A nanobody against a bacterial cupin domain

A tryptophan sits on one strand of the target site, flanked by threonine, serine and glutamate, with loops rich in alanine and proline nearby. The target is a bacterial cupin domain-containing protein, and the binder is a nanobody. Every structure and binding outcome here is a prediction, and nothing has been measured.

Target sequence: MTLPEHPTFTGRVSARALRVADGDSRLVAYEVTFAAEARTHWHTHPHGQLLLVTAGVARVQLEGAPVAELGPGDSLWIPPAARHWHGAAPAGPMTHIAMQEAAADGATVTWSEPVSDTTYHHDERSTPSKGSP

Starting nanobody: QVQLQESGGGLVQAGGSLRLSCAASGTISSNYLVGWYRQAPGKEREFVATINSNGYTSYADSVKGRFTISRDNAKNTVYLQMNSLKPEDTAVYYCAVYLFSPFDFFNYSEYWGQGTQVTVSS

This is the structural model for those sequences.
Amino acid sequence: MTLPEHPTFTGRVSARALRVADGDSRLVAYEVTFAAEARTHWHTHPHGQLLLVTAGVARVQLEGAPVAELGPGDSLWIPPAARHWHGAAPAGPMTHIAMQEAAADGATVTWSEPVSDTTYHHDERSTPSKGSP
Amino acid sequence: QVQLQESGGGLVQAGGSLRLSCAASGTISSNYLVGWYRQAPGKEREFVATINSNGYTSYADSVKGRFTISRDNAKNTVYLQMNSLKPEDTAVYYCAVYLFSPFDFFNYSEYWGQGTQVTVSS
């Protein structure tokens, strides 16, 4: 049986802490590298999350919205309580910095279900009305 | 420490129902994810259903509308009600609990039960 090493990620993911919350600041920041197609489960953050892509291409989806892609230098604010996921696009690995504020009780994230291959590859629901040159 | 014991598996005809139970020894009182996973012979373990500390429930597409996850906090037990069972639901079902560390988004403790066999005959 083969499972991802971390139970709330699909595929190979590694991380380096840049900031761990302490008594004076609840800022949490991680540099996270995803192998191609690796991604988080669906999840929420009690006080939101700022993502900054530093290498590769990220795929990101807020529940109810289409999948979007972000490249190096792009950032995205994910509001509190918004269900979402993020990870690397198929072409190769992606690195982003993930920043969030821990709640007073220490919670930084509430994890939910895996992102299926169908959801991960689904680029649609937006109906391109095309037709422009 | 948390120890998990699944029960409720067995042999059932297609279209039938089973209810799985996962009893935990200890308290699940912080930031957590509890889930049911299954593994059929020759296949990788797959997600079935989860419930998190906020009470949000989620299901794999293959079981939506047929399976319901629920939790009884007084009994420290999570249930999986499985209705309209199909032969492709045949698998060993595992209950798992993930407890997430405060102030750190990568640290967790992971606990698994031994599994309970569900066999659905056609």

Numbering runs sequentially along each chain and follows no antibody scheme. At the start, the binder's CDR1 and CDR2 lie along target V109 to E113, while CDR3 reaches target H6 to F9, Y30 and the loop around G106. Each candidate carries one or more binder swaps and is compared with the baseline, the best design so far.

The first candidate is N54T in CDR2, where the asparagine only grazes target T110. Binding outlook: likely neutral. Threonine grazes the same residue, so this position probably contributes little. The baseline stays.

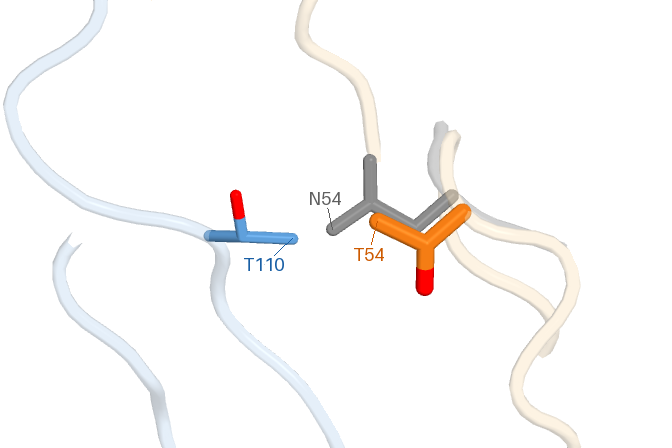
N54T beside target T110, with the old side chain in gray, the new one in orange and target residues in blue. In every panel, a dashed line is a polar contact in that particular model; only those that persist from model to model count as bonds in the text.

N31P replaces a CDR1 asparagine that hydrogen bonds to the backbone of target V109. With this swap, the binder is predicted to bind less tightly. No reliable pose emerges. Proline cannot donate a hydrogen bond and restricts the backbone, and either could explain the loss.

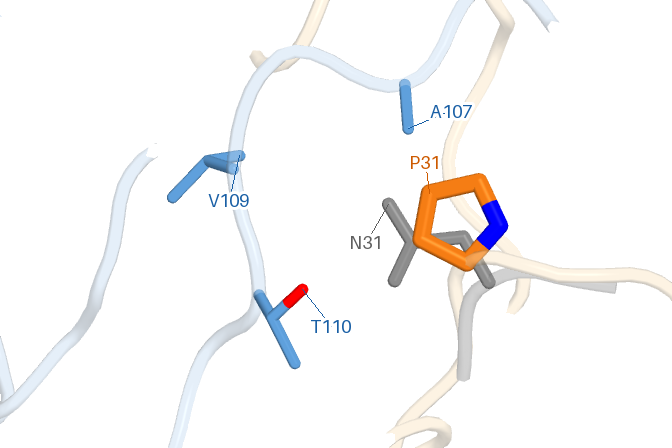
N31P with target A107, V109 and T110.

S58A changes a CDR2 serine that hydrogen bonds to target S112 and E113 and rests against E113. Affinity will probably increase greatly, and this becomes the baseline. Alanine keeps only the packing on E113, while binder F103 gains contact with target D105. The contacts do not readily explain so large a gain, though the serine's bonds may not have repaid the cost of taking its hydroxyl out of water.

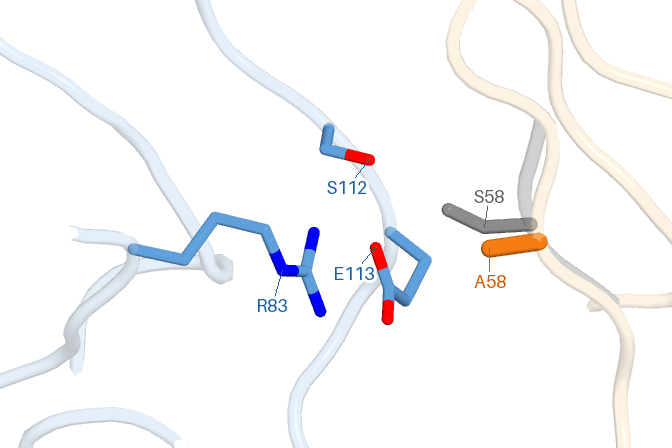
S58A with target R83, S112 and E113.

F106W enlarges a CDR3 ring lying against target H6, F9, A15, Y30 and V32. The swap is expected to raise affinity and is carried forward. Tryptophan trades target V32 for L3 and hydrogen bonds to the backbone of target P4. Its broader ring probably covers this largely nonpolar patch better.

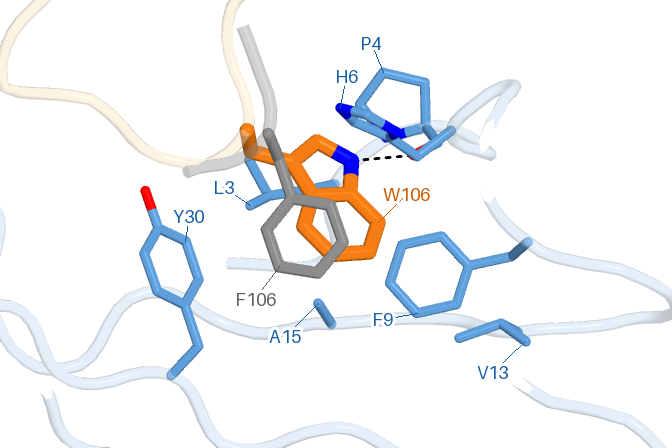
F106W with target L3, P4, H6, F9, A15 and Y30.

Next comes Y56D+F105G+W106F. Binder Y56 packs against and hydrogen bonds to target R83, binder F105 lies on target Y30, V109 and W111, and binder W106 covers the patch just described. Binding outlook: likely strongly negative. Aspartate finds no lasting partner despite the nearby arginine, glycine keeps only glancing contacts, and phenylalanine returns to roughly its earlier place. Losing two aromatic side chains probably hurts, but the blame cannot be apportioned.

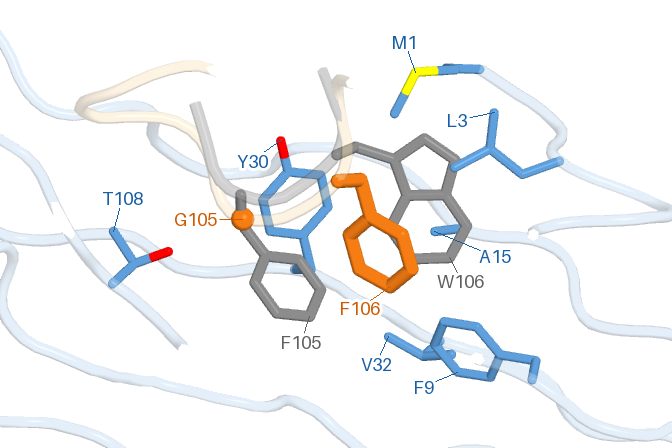
W106F and F105G with target L3, F9, A15, Y30, V32 and T108.

F103H alters a CDR3 residue that packs against target A21, D105 and G106 and makes backbone hydrogen bonds with A21 and G106. With histidine here, predicted binding is weaker. Only the packing on target G106 survives. A smaller, more polar ring seems a poorer cover for these alanine- and glycine-bearing loops.

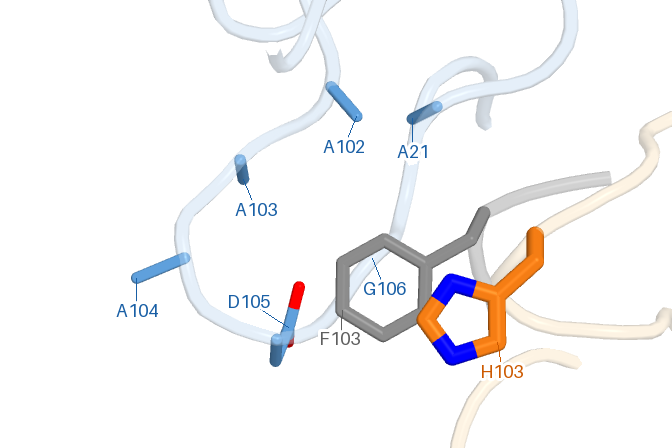
F103H with target A21 and the loop from A102 to G106.

L33S+Y56V+P102S touches every CDR. Binder L33 rests on target W111 and S112, binder Y56 on target R83, and binder P102 on target G106. Affinity will probably decrease sharply. The model cannot place the binder with confidence. Removing nonpolar surface in several places is a plausible cause, though no swap is isolated.

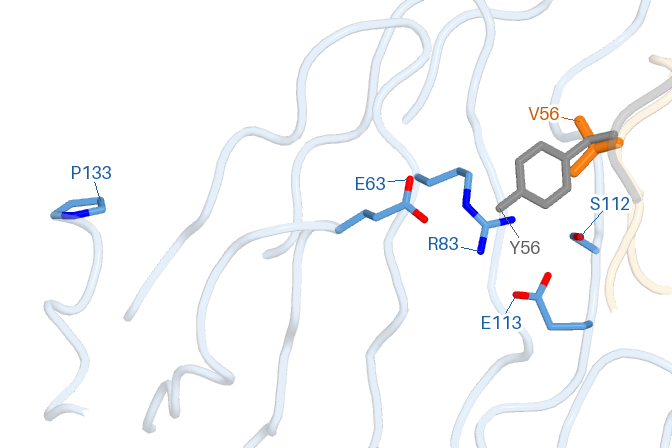
Y56V with target E63, R83, S112 and E113.

Y56S changes only the CDR2 tyrosine that meets target R83. It is expected to lower affinity substantially. Serine makes no stable contact, and packing by binder L33, F105 and W106 also thins. A hydroxyl alone is evidently not enough. The ring probably supplies reach and a flat face for the arginine, which aspartate and valine also lack.

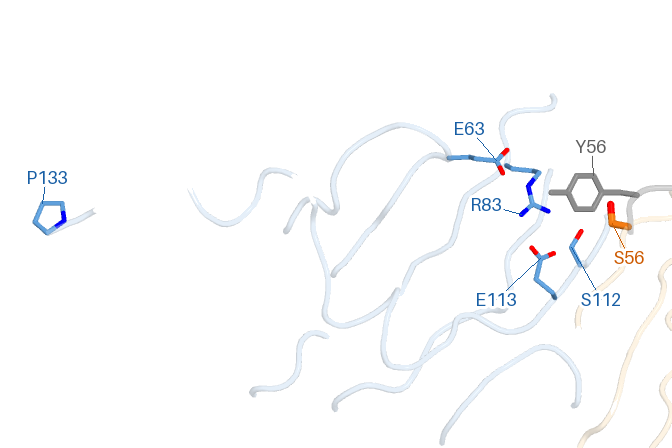
Y56S with target E63, R83, S112 and E113.

In L33D+W106M+Y108H, binder L33 starts on target W111 and S112, and binder W106 on the patch around target F9. Binder Y108 lies against target H6 and P7 and hydrogen bonds to the E5 backbone. Binding outlook: likely much worse. No dependable pose results. A charge beside the target's tryptophan and poorer ring packing in CDR3 could each contribute.

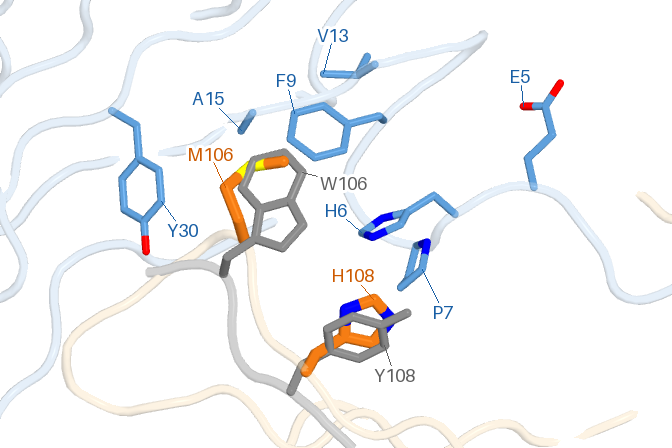
W106M and Y108H with target E5, H6, P7, F9, A15 and Y30.

W106G removes the side chain that spans target L3, H6, F9, A15 and Y30. With glycine, the binder is predicted to bind far less tightly. Only a faint touch on target H6 remains, and binder D104 loses its hydrogen bond to target Y30. The tryptophan probably both covers the patch and steadies its neighbors in CDR3.

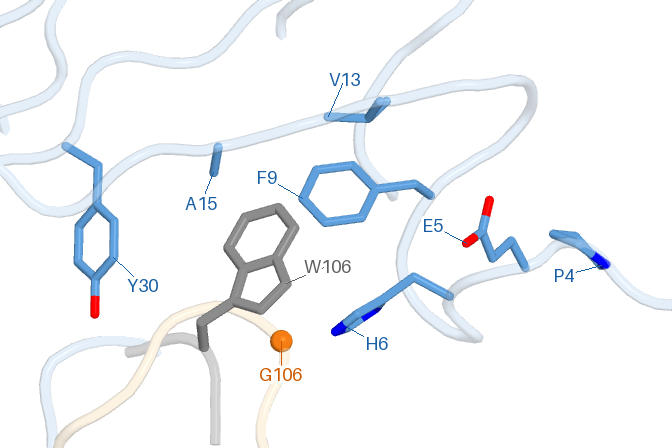
W106G with target H6, F9, V13, A15 and Y30.

The next candidate is V34E+F103Y+D104S. Binder V34, in CDR1, has no regular target contact. Binder F103 lies on target A21, D105 and G106, and binder D104 touches target V20 and hydrogen bonds to Y30. Affinity will probably increase, and all three swaps enter the baseline. Glutamate also makes no regular contact. Tyrosine packs against target A21, A102 and G106, keeping the backbone bond to G106. Serine retains the bond to target Y30 and adds one from its backbone to target T108. A smaller, uncharged residue may fit better there, but no single swap can take the credit.

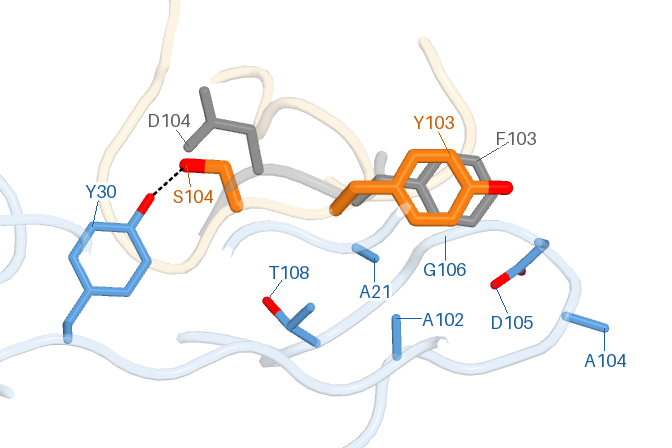
F103Y and D104S with target A21, Y30, A102, G106 and T108.

W106A shortens the tryptophan, which now rests on target H6, F9, V13, S14 and A15, with its backbone bonded to H6. This is expected to lower affinity greatly. Alanine just brushes target H6 and F9. Since it fares poorly like glycine, lost bulk is a likelier explanation than added flexibility.

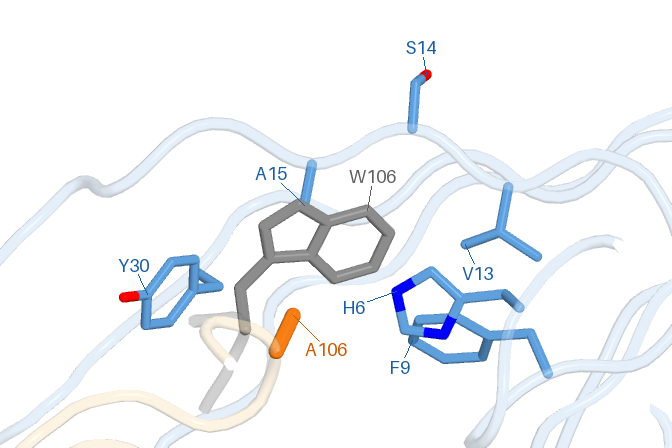
W106A with target H6, F9, V13, S14, A15 and Y30.

F100V replaces a CDR3 ring that contacts target T8 and W111. Binding outlook: likely strongly negative. Valine makes only marginal contact with target V109 and W111. It is nonpolar but probably too short to bridge T8 and W111.

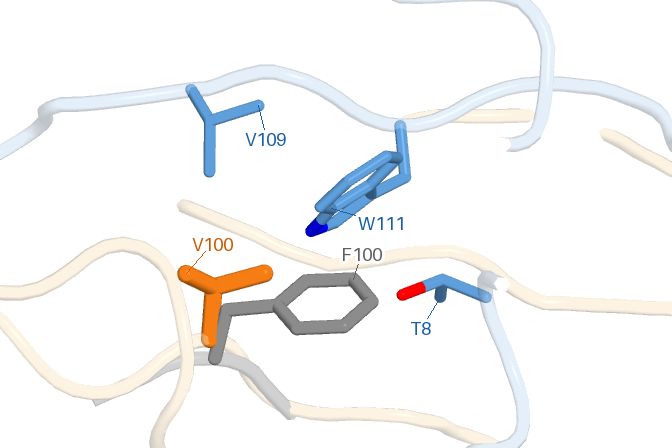
F100V with target T8, V109 and W111.

T50Q lengthens a CDR2 residue that sits just within reach of target S112 and E113. With glutamine, predicted binding is much weaker. The new side chain hydrogen bonds to the backbone of target S112 and packs against E113. However, binder L33 comes off target W111 and S112, and framework F47 comes off target E113. The added length seems to wedge the surfaces apart.

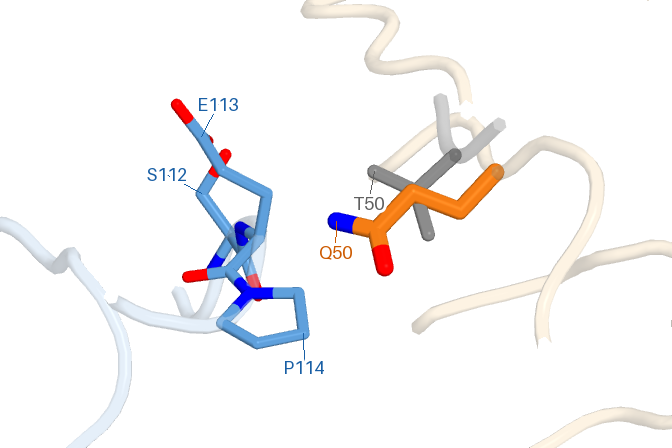
T50Q with target S112, E113 and P114.

F100L puts leucine in place of the ring on target T8 and W111. Affinity will probably decrease steeply. The binder has no convincing pose. Together with valine, this suggests that the position needs the size and flat aromatic face of phenylalanine as well as its nonpolar character.

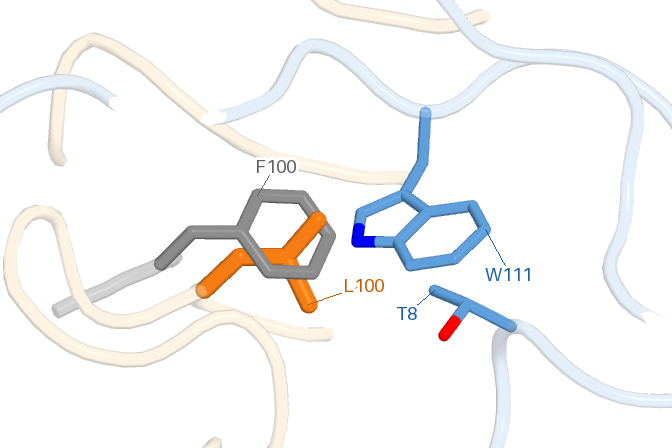
F100L with target T8 and W111.

N31Y replaces the CDR1 asparagine bonded to the backbone of target V109. It is expected to lower affinity. Tyrosine instead hydrogen bonds to target D105 and packs against A107, while binder F105 loses contact with target F9. Both tyrosine and proline give up the V109 bond, which suggests that it is worth keeping.

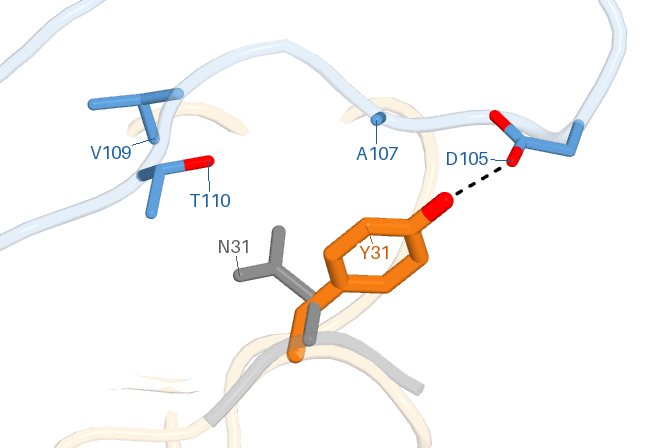
N31Y with target D105, A107, V109 and T110.

In N54T+Y108F+E110R, binder N54 skims target T44 and T110. In CDR3, Y108 packs against target H6 and P7, and E110 lightly touches target P7. Binding outlook: likely negative. The swapped positions keep much the same contacts, but binder N52 loses its packing on target T110 and binder Y103 shifts its contacts. N54T alone looked neutral earlier, so the lost hydroxyl or the charge reversal is more suspect, although the contacts do not settle the cause.

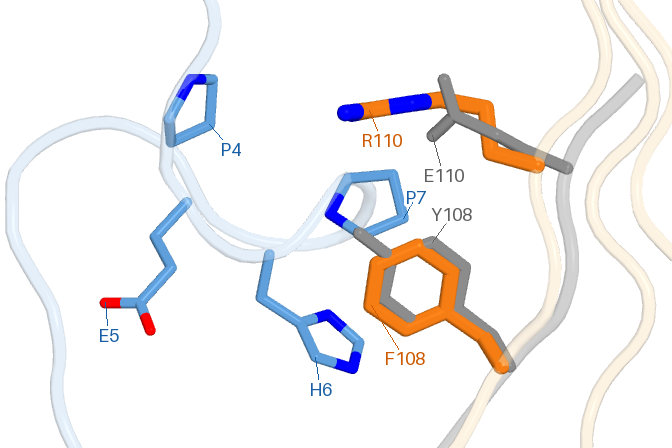
Y108F and E110R with target P4, E5, H6 and P7.

N54G removes the CDR2 side chain near target T44 and T110. With glycine, the binder is predicted to bind about as tightly. The faint contacts vanish, which again suggests that little depends on this position. The baseline stays.

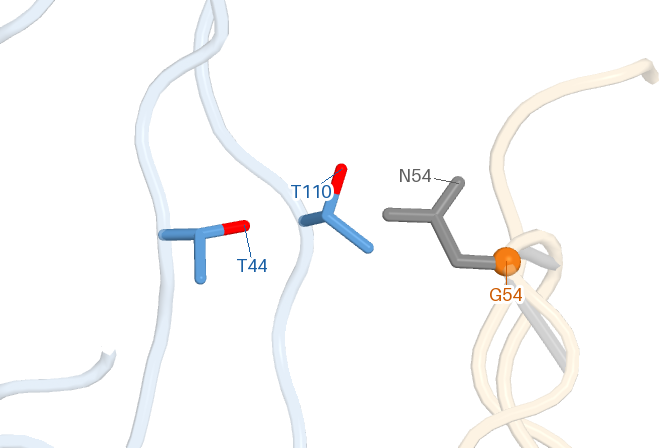
N54G with target T44 and T110.

The best design overall carries V34E+S58A+F103Y+D104S+F106W. It has a confidently modelled interface and is predicted to bind far better than the start.

Final nanobody: QVQLQESGGGLVQAGGSLRLSCAASGTISSNYLEGWYRQAPGKEREFVATINSNGYTAYADSVKGRFTISRDNAKNTVYLQMNSLKPEDTAVYYCAVYLFSPYSFWNYSEYWGQGTQVTVSS

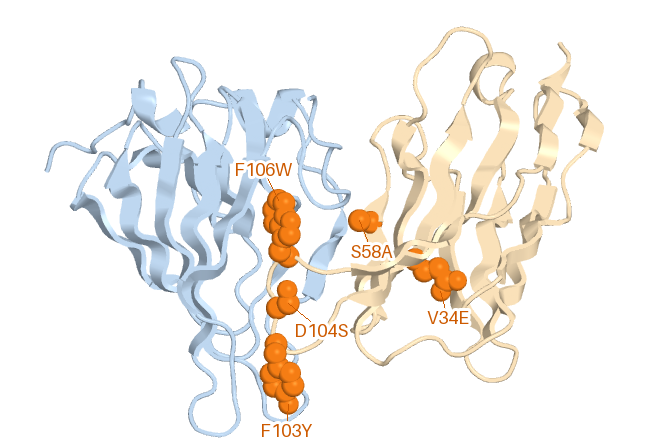
The whole final complex, with the target in pale blue, the binder in pale orange and side chains that differ from the start as orange spheres.

The predictions favor a binder that brings large aromatic side chains to this target. They prefer tryptophan at binder 106 for the patch around target H6, F9 and A15, phenylalanine at binder 100 against target T8 and W111, and tyrosine at binder 56 against target R83. At binder 103, phenylalanine or tyrosine suits the surface around target A21 and G106 better than histidine. Binder L33, P102, F105 and Y108 also supply packing, though they were changed only in combinations.

Along target V109 to E113, the predictions favor compact residues: asparagine at binder 31 for the backbone hydrogen bond, threonine over glutamine at binder 50, and alanine over serine at binder 58. Serine at binder 104 keeps the bond to target Y30, and binder 54 appears tolerant. They argue against shrinking the aromatic anchors, placing proline at binder 31, or adding a hydrogen bond at the expense of neighboring packing.